Nanobody variants against an FxLYD domain-containing protein

The target is an FxLYD domain-containing protein from the Erwiniaceae, and the sequence used may represent just one domain of it. The site consists mainly of β-strands, with exposed methionines, other nonpolar side chains and some polar groups, bordered by loop residues. The structures and outcomes described here all come from computation, not from measurements of binding.

Target sequence: MKKIFTGVMLGLIVASTGAYADVNNPHAKVTDLHTAKDSNGISYVDGLVQNTSDHVLTMMAVKVNLLKNGVVVADTIGMAQNIQPEQSWKLHAAYPDTDKPDTFQVTEVMTLPH

Starting nanobody: QVQLVESGGGLVQAGGSLRLSCAASERTFIIKSMGWFRQAPGKEREFVAAIKLSDGSTDYADSVKGRFTISRDNNKNTISLQMNSLKPEDTAVYYCAATYVDSPFLPEEFYQHWGQGTQVTVSS

Predicted starting complex, target first:
Amino acid sequence: MKKIFTGVMLGLIVASTGAYADVNNPHAKVTDLHTAKDSNGISYVDGLVQNTSDHVLTMMAVKVNLLKNGVVVADTIGMAQNIQPEQSWKLHAAYPDTDKPDTFQVTEVMTLPH
Amino acid sequence: QVQLVESGGGLVQAGGSLRLSCAASERTFIIKSMGWFRQAPGKEREFVAAIKLSDGSTDYADSVKGRFTISRDNNKNTISLQMNSLKPEDTAVYYCAATYVDSPFLPEEFYQHWGQGTQVTVSS
């Protein structure tokens, strides 16, 4: 059975301005963020990541925290290489779910070159 | 929670060999790649070698190519580093690391789990 919850920046940032992450990257657009579980019981953060720049990005990455009741209990990262302008790739970032996270938050969207 | 345990470090004469091993403690299905980094006194930690657990593809730092060989045992999520023709400049603490990303071509910030390190000392 697939477990899906949507954590598209739904206000899980409870910290003051100095303690939360701003994940805006002008060269990337991240959409359709959700969790899923595969047939082997492995949990993933899934989404769609687009190169919105006018040049090849040799690396794109998305870092995600998994939270239970506001506490970070796991983290993960997804990466793709050599993404052409306007091209998209599927985020499919596995994470350990033994602590049963109830939501997630993107903490960084990385691109190279910047 | 995954823990990585290194073994096989020690003191060796220049030109000698050592074999390092690293084992993951549990829940190994989400670990996709593993590798070795090293840090000499007063230097930044640097990449040594990495391997994808799925297909065995590898990457090596230029300074160790032809001398070091990384290998895997997917059934136990264990990797080894065979280090031949050791030089004094190979002296460092060697760290095992693991990532959920299925690629051997990753900077260290992509690695989620790190071992405690094992000392390798190569005397002249």

Residues are numbered sequentially along each chain, rather than by an antibody scheme. All replacements are in the binder, where positions 27–30 lie in CDR1 and positions 99–113 in CDR3. Each variant is compared with the baseline, the best design up to that point.

(1) Tyr100→Glu replaces a ring that rests against the target's Thr76 and Pro96. The change is predicted to be severely damaging, and the starting design remains the baseline. No reliable binding arrangement emerges. Glutamate probably suffers both from losing the ring's packing and from bringing negative charge near the target's Asp75.

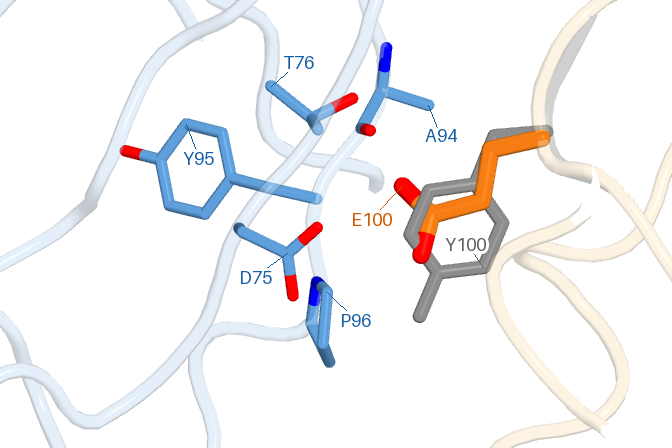
Tyr100→Glu, overlaid on the earlier pose near target Asp75, Thr76 and Pro96, with the old side chain gray, the new one orange and the target's residues blue. Throughout, dashed lines are the polar contacts of just the one model drawn; a bond that most other predictions lack is treated as absent in the text.

(2) In Tyr100→Asn + Glu108→Pro + Phe110→Val, the same tyrosine changes along with a glutamate lacking stable contacts and a phenylalanine covering the target's Met59, Ala61, Ile77, Met79 and Met110. This combination is predicted to be highly advantageous and becomes the baseline. The binder shifts, and its Asn100 hydrogen-bonds to target Thr76 and the backbone of Ile77. Val110 keeps target Met59, Ile77 and Met79, while Pro108 makes no lasting contact. In CDR1, Thr28 now meets target Val73 and forms a backbone-to-backbone hydrogen bond with Asp75. Better pairing with the target's strand may explain the gain, though no single replacement can be credited.

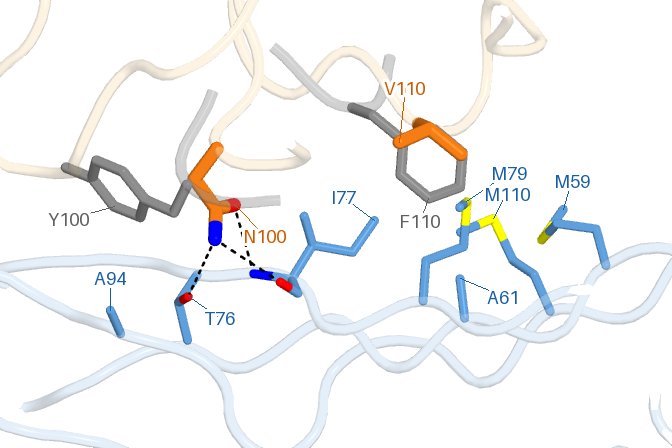
Phe110→Val and Tyr100→Asn beside target Met59, Thr76, Ile77 and Met79.

(3) Asn100→Asp + His113→Phe alters two hydrogen-bonding residues, the first bound to target Thr76 and Ile77, the second to target Asp75. Predicted to be severely damaging, the pair is discarded. The binder has no dependable placement. Aspartate lacks asparagine's donor group and phenylalanine cannot hydrogen-bond through its ring, so either could be responsible.

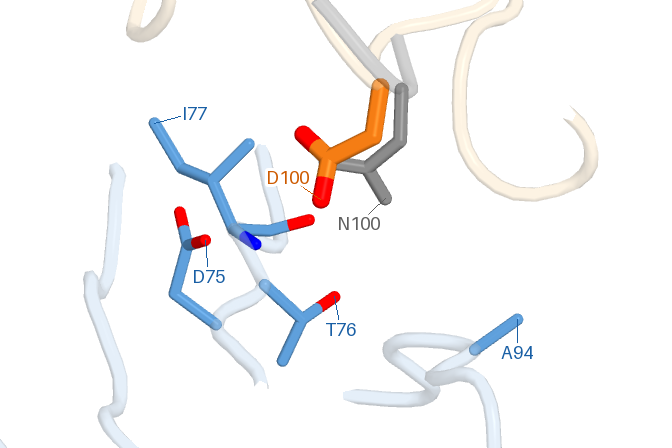
Asn100→Asp, overlaid on the earlier pose beside target Asp75, Thr76 and Ile77.

(4) Ile30→Leu reshapes the side chain lying against the target's Ala94, Tyr95 and Pro96. It is predicted to be damaging, so isoleucine stays. Leucine reaches the same residues, but the binder's Thr28 and Phe29 lose their hold on target Asp75, and Thr28 also leaves Val73. The different branching may reposition CDR1.

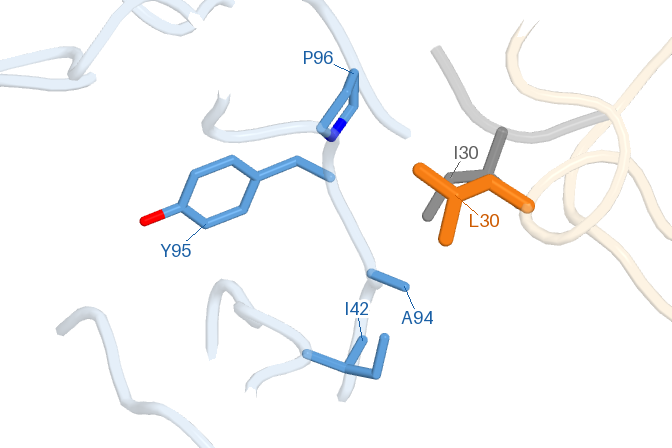
Ile30→Leu near target Ala94, Tyr95 and Pro96.

(5) Thr28→Ser + Val110→Ile shortens the residue touching target Val73 and Asp75 and enlarges the one on target Met59, Ile77 and Met79. The result is predicted to be damaging and is not retained. Ile110 has the same partners as valine, whereas Ser28 has no stable partner, suggesting that the cost lies in CDR1.

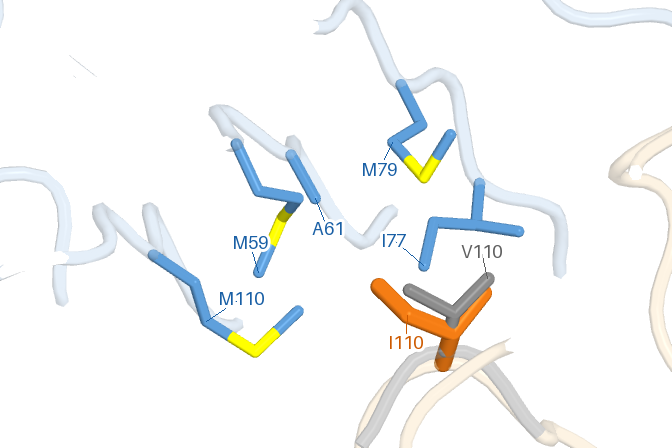
Val110→Ile among target Met59, Ile77 and Met79.

(6) Thr28→Ser alone removes a methyl group from the residue that meets target Val73 and Asp75. This too is predicted to be damaging, leaving the baseline unchanged. Both contacts disappear, as does the bond from binder His113 to target Asp75. Serine has the same backbone atoms, so threonine's branched side chain probably helps to position them for hydrogen bonding.

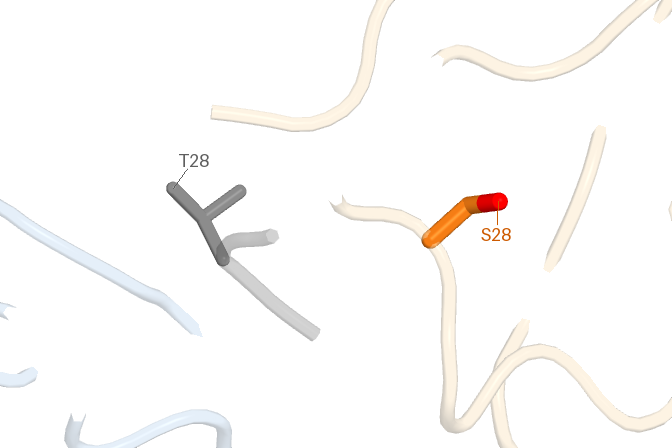
Thr28→Ser, with the old binder overlaid on the new pose and no target residue near enough to draw.

(7) Arg27→Pro + Thr28→Tyr changes that threonine together with an arginine that grazes the target's Pro96 and Asp99. The variant is predicted to be strongly damaging and is dropped. Neither new residue engages the target steadily, and binder Phe29 and His113 lose target Asp75. Proline's rigidity or tyrosine's bulk could keep the loop from lying along the strand.

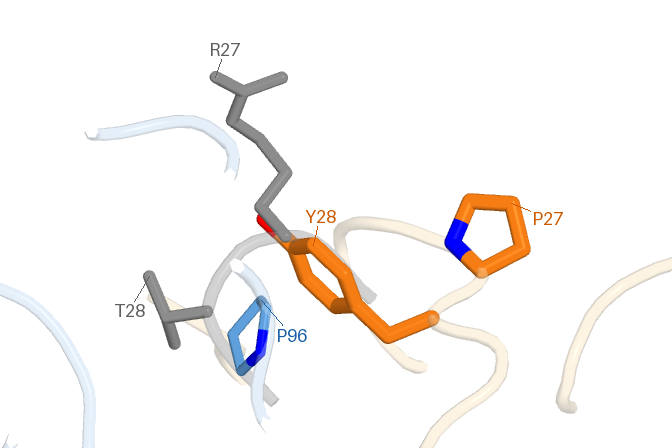
Arg27→Pro + Thr28→Tyr near target Pro96, with the old binder overlaid on the new pose.

(8) Asn100→Ser + Leu106→Val shortens both the hydrogen-bonding partner of target Thr76 and Ile77 and a leucine that skims target Met79. The pair is predicted to be damaging and is set aside. Val106 does pack against that methionine, but Ser100 only brushes asparagine's former partners, and binder Thr28 detaches. Serine may be too short to make the same bonds.

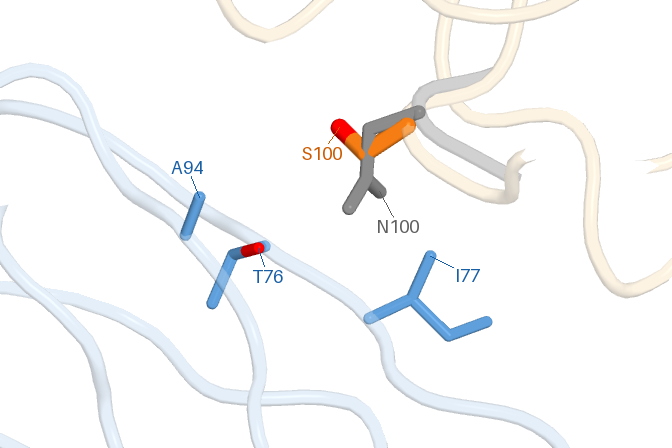
Asn100→Ser beside target Thr76 and Ile77.

(9) Ile30→Met + Thr99→Val + His113→Asn involves residues that respectively pack against target Ala94 to Pro96, lightly touch target Ile77 and bond to target Asp75. Together they are predicted to be strongly damaging, and the baseline stands. Met30 and Val99 keep the earlier partners, but Asn113 has none and binder Thr28 comes away. Weaker engagement of target Asp75 is a plausible cause, although the replacements cannot be separated.

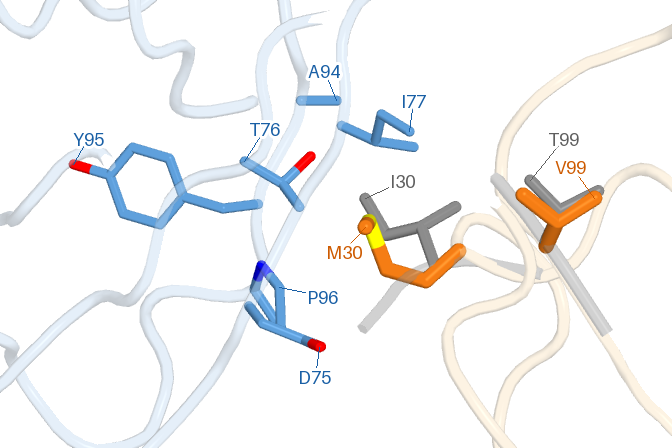
Ile30→Met and Thr99→Val near target Ile77, Ala94, Tyr95 and Pro96.

(10) Pro104→Thr + Pro107→Leu removes two prolines, the first without stable contacts and the second just reaching the target's Met59 and Leu112. This variant is predicted to be advantageous and becomes the baseline. The two positions make no new contacts themselves. However, binder Phe105 now packs against target Met59 and Met79, and binder Gln112 bonds to the backbone of target Asp75. A less constrained CDR3 may settle more closely onto the surface.

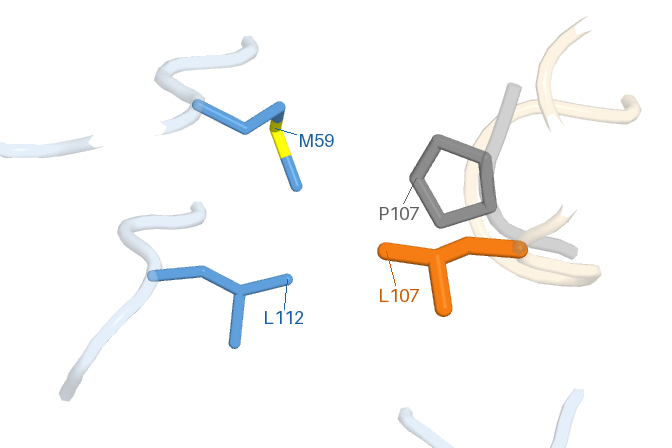
Pro107→Leu near target Met59 and Leu112, with the old binder overlaid on the new pose.

(11) Ile30→Lys introduces a charge where isoleucine lies against target Ala94, Tyr95 and Pro96. Lysine is predicted to be strongly damaging and is not kept. It finds no steady contact, the binder moves, and its Thr28, Gln112 and His113 each lose a hydrogen bond to target Asp75. This nonpolar patch probably offers little to offset the cost of burying a charge.

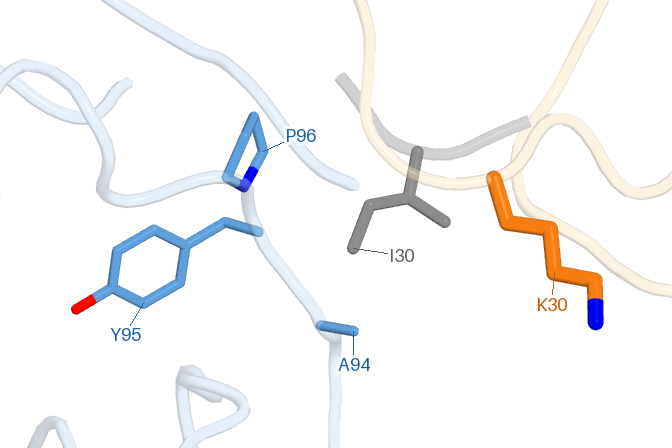
Ile30→Lys near target Ala94, Tyr95 and Pro96.

(12) Leu106→Tyr replaces a residue with no persistent contact in the current baseline. The replacement is predicted to be advantageous and is carried forward. Tyrosine only grazes target Leu112, while binder Val101 gains packing against target Ile77. The effect may be indirect, through loop shape, as these contacts do not fully explain it.

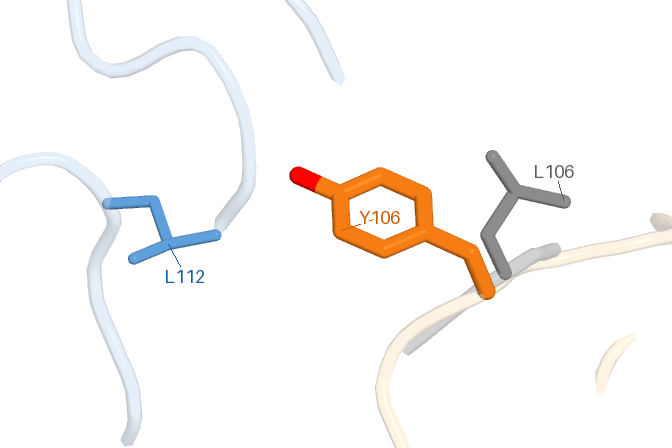
Leu106→Tyr near target Leu112.

(13) Glu109→Val changes a residue that packs against target Met110 and hydrogen-bonds through its backbone to target Lys63. Valine is predicted to be damaging, so glutamate remains. The packing survives but the bond does not, and binder Thr28 and His113 lose their bonds to target Asp75. A branched side chain may alter the backbone here, and any attraction between glutamate and lysine would also vanish.

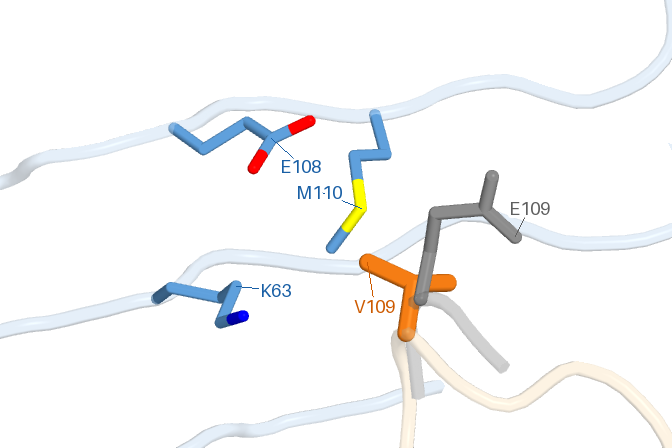
Glu109→Val beside target Lys63, Glu108 and Met110.

(14) Arg27→Tyr + Phe29→Leu + Ile30→Val remodels CDR1. The arginine grazes target Pro96 and Asp99, the phenylalanine grazes target Asp75 and Pro96, and the isoleucine packs against target Ala94 to Pro96. The combination is predicted to be damaging and is abandoned. Tyr27 has no stable partner, Leu29 meets target Ile42, and Val30 no longer reaches target Pro96. Binder Thr28 detaches and Asn100 loses its bond to target Ile77, suggesting that the new loop fits less well overall.

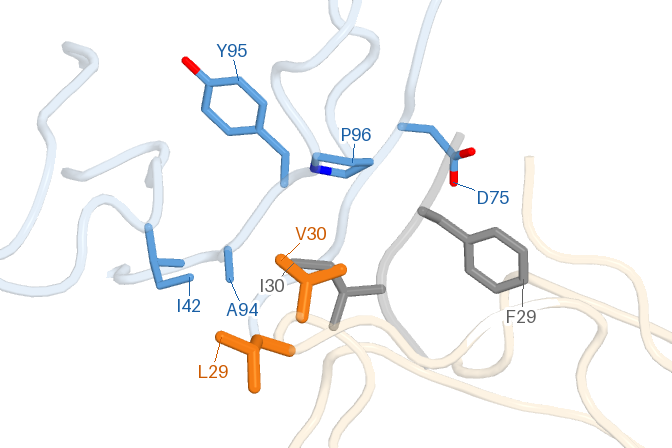
Ile30→Val and Phe29→Leu near target Ile42, Asp75, Ala94, Tyr95 and Pro96.

(15) Asn100→Tyr + Pro108→Glu + Val110→Leu restores two starting residues and enlarges a third. Beforehand, the asparagine bonds to target Thr76 and Ile77, the proline has no steady partner, and the valine touches target Met79. The outcome is predicted to be damaging, and the baseline is retained. In a shifted pose, Tyr100 lies against target Thr76 and Pro96, Leu110 covers target Ile77 and Met79, and Glu108 stays unengaged. The added packing apparently cannot offset the hydrogen bonds lost from binder positions 28, 100 and 112.

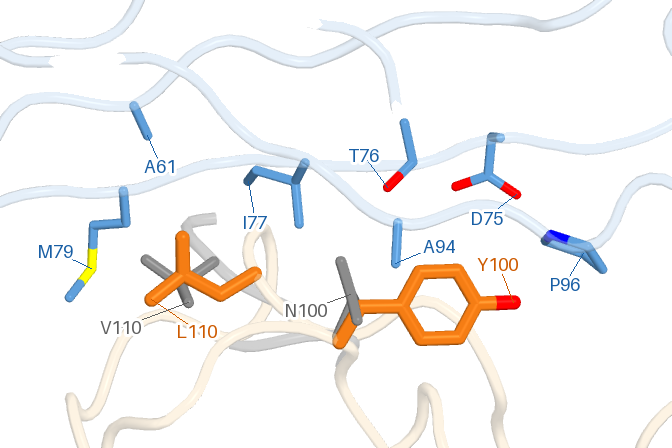
Asn100→Tyr and Val110→Leu near target Thr76, Ile77, Met79 and Pro96.

(16) Asn100→Leu puts a nonpolar side chain of similar size in place of the amide bonded to target Thr76 and Ile77. Predicted to be strongly damaging, it is not adopted. Leucine packs against that threonine but makes neither bond, and binder Thr28 and Gln112 lose their bonds to the backbone of target Asp75. This single replacement suggests that the amide itself helps to align the binder.

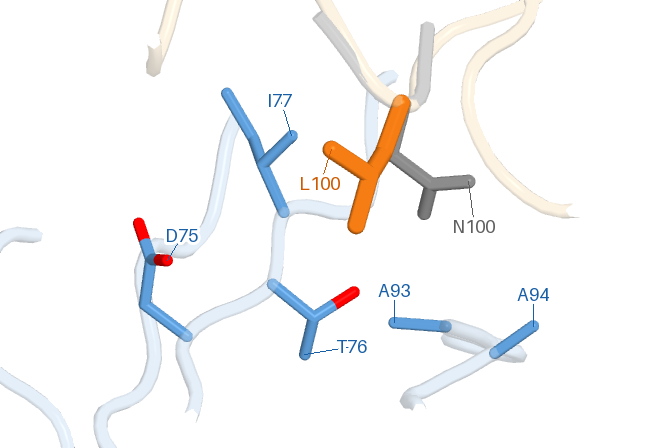
Asn100→Leu beside target Asp75, Thr76 and Ile77.

(17) Leu107→Glu places an acid where leucine now packs against target Leu112. The change is predicted to be strongly damaging, and leucine is kept. Glutamate scarcely reaches that residue, while binder Val101 loses target Ile77 and Gln112 loses its bond to the backbone of target Asp75. A carboxylate is probably a poor match for this hydrophobic surface.

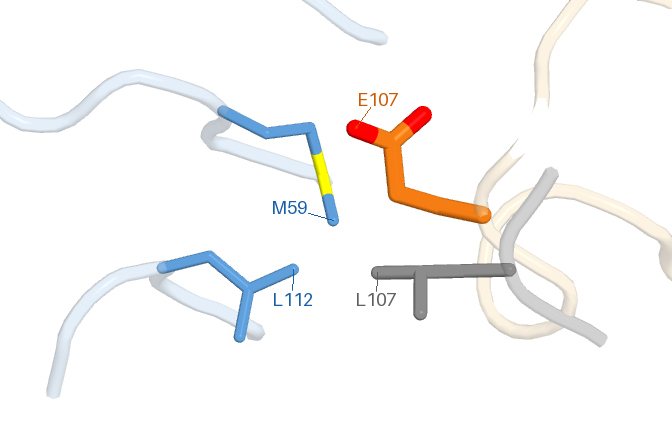
Leu107→Glu near target Met59 and Leu112.

(18) Asn100→Tyr + Ser103→Phe substitutes rings for the asparagine bonded to target Thr76 and Ile77 and a serine that brushes target Met79 and Gln81. The pair is predicted to be damaging and is not carried forward. Tyr100 packs against target Thr76 and Pro96, and Phe103 against target Met79 and Gln81, but the pose shifts and binder Thr28 disengages. Again, extra packing seems not to compensate for lost hydrogen bonds.

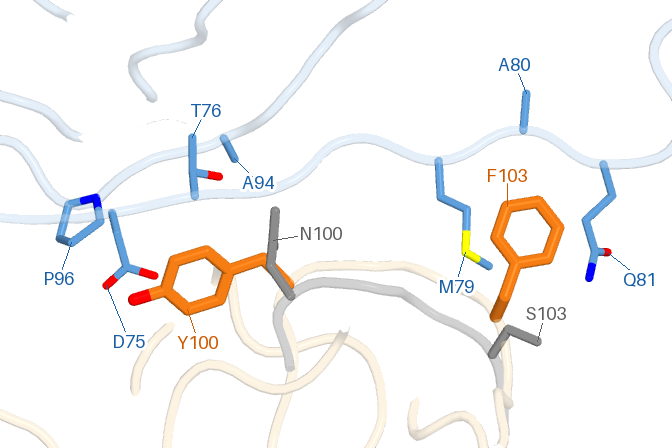
Asn100→Tyr + Ser103→Phe near target Thr76, Met79, Gln81 and Pro96.

The best design is variant 12, which carries Tyr100→Asn + Pro104→Thr + Leu106→Tyr + Pro107→Leu + Glu108→Pro + Phe110→Val. It is predicted to be far better than the start, and its interface is modelled with confidence.

Final nanobody: QVQLVESGGGLVQAGGSLRLSCAASERTFIIKSMGWFRQAPGKEREFVAAIKLSDGSTDYADSVKGRFTISRDNNKNTISLQMNSLKPEDTAVYYCAATNVDSTFYLPEVYQHWGQGTQVTVSS

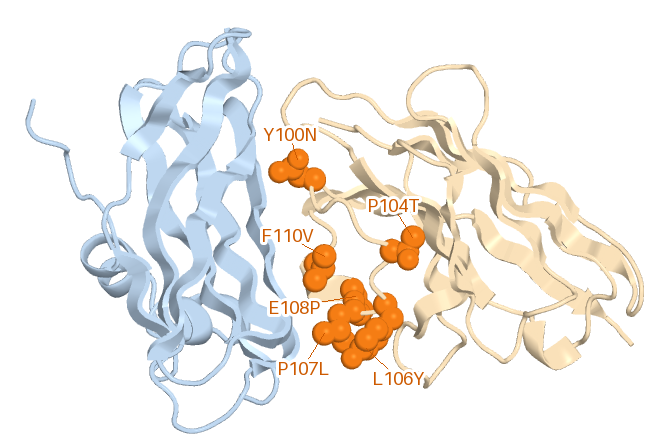
The final complex, with the target pale blue, the binder pale orange and the side chains that differ from the start as orange spheres.

The predictions favor a binder that hydrogen-bonds along the target's Asp75 to Ile77. Position 100 is best served by asparagine's neutral amide and position 28 by threonine, whose backbone pairs with the target's, while Gln112 and His113 supply polar partners for target Asp75. Around these bonds, nonpolar side chains are favored. Binder Ile30 fits target Ala94 to Pro96, binder Val101, Phe105 and Val110 together cover target Met59, Ile77 and Met79, and binder Leu107 meets target Leu112. The predictions also prefer glutamate to valine at position 109, tyrosine to leucine at 106, and threonine and leucine to the proline pair at 104 and 107. They disfavor lysine at 30, glutamate at 107, an acid or leucine at 100, and added packing that comes at the expense of the hydrogen bonds along the strand.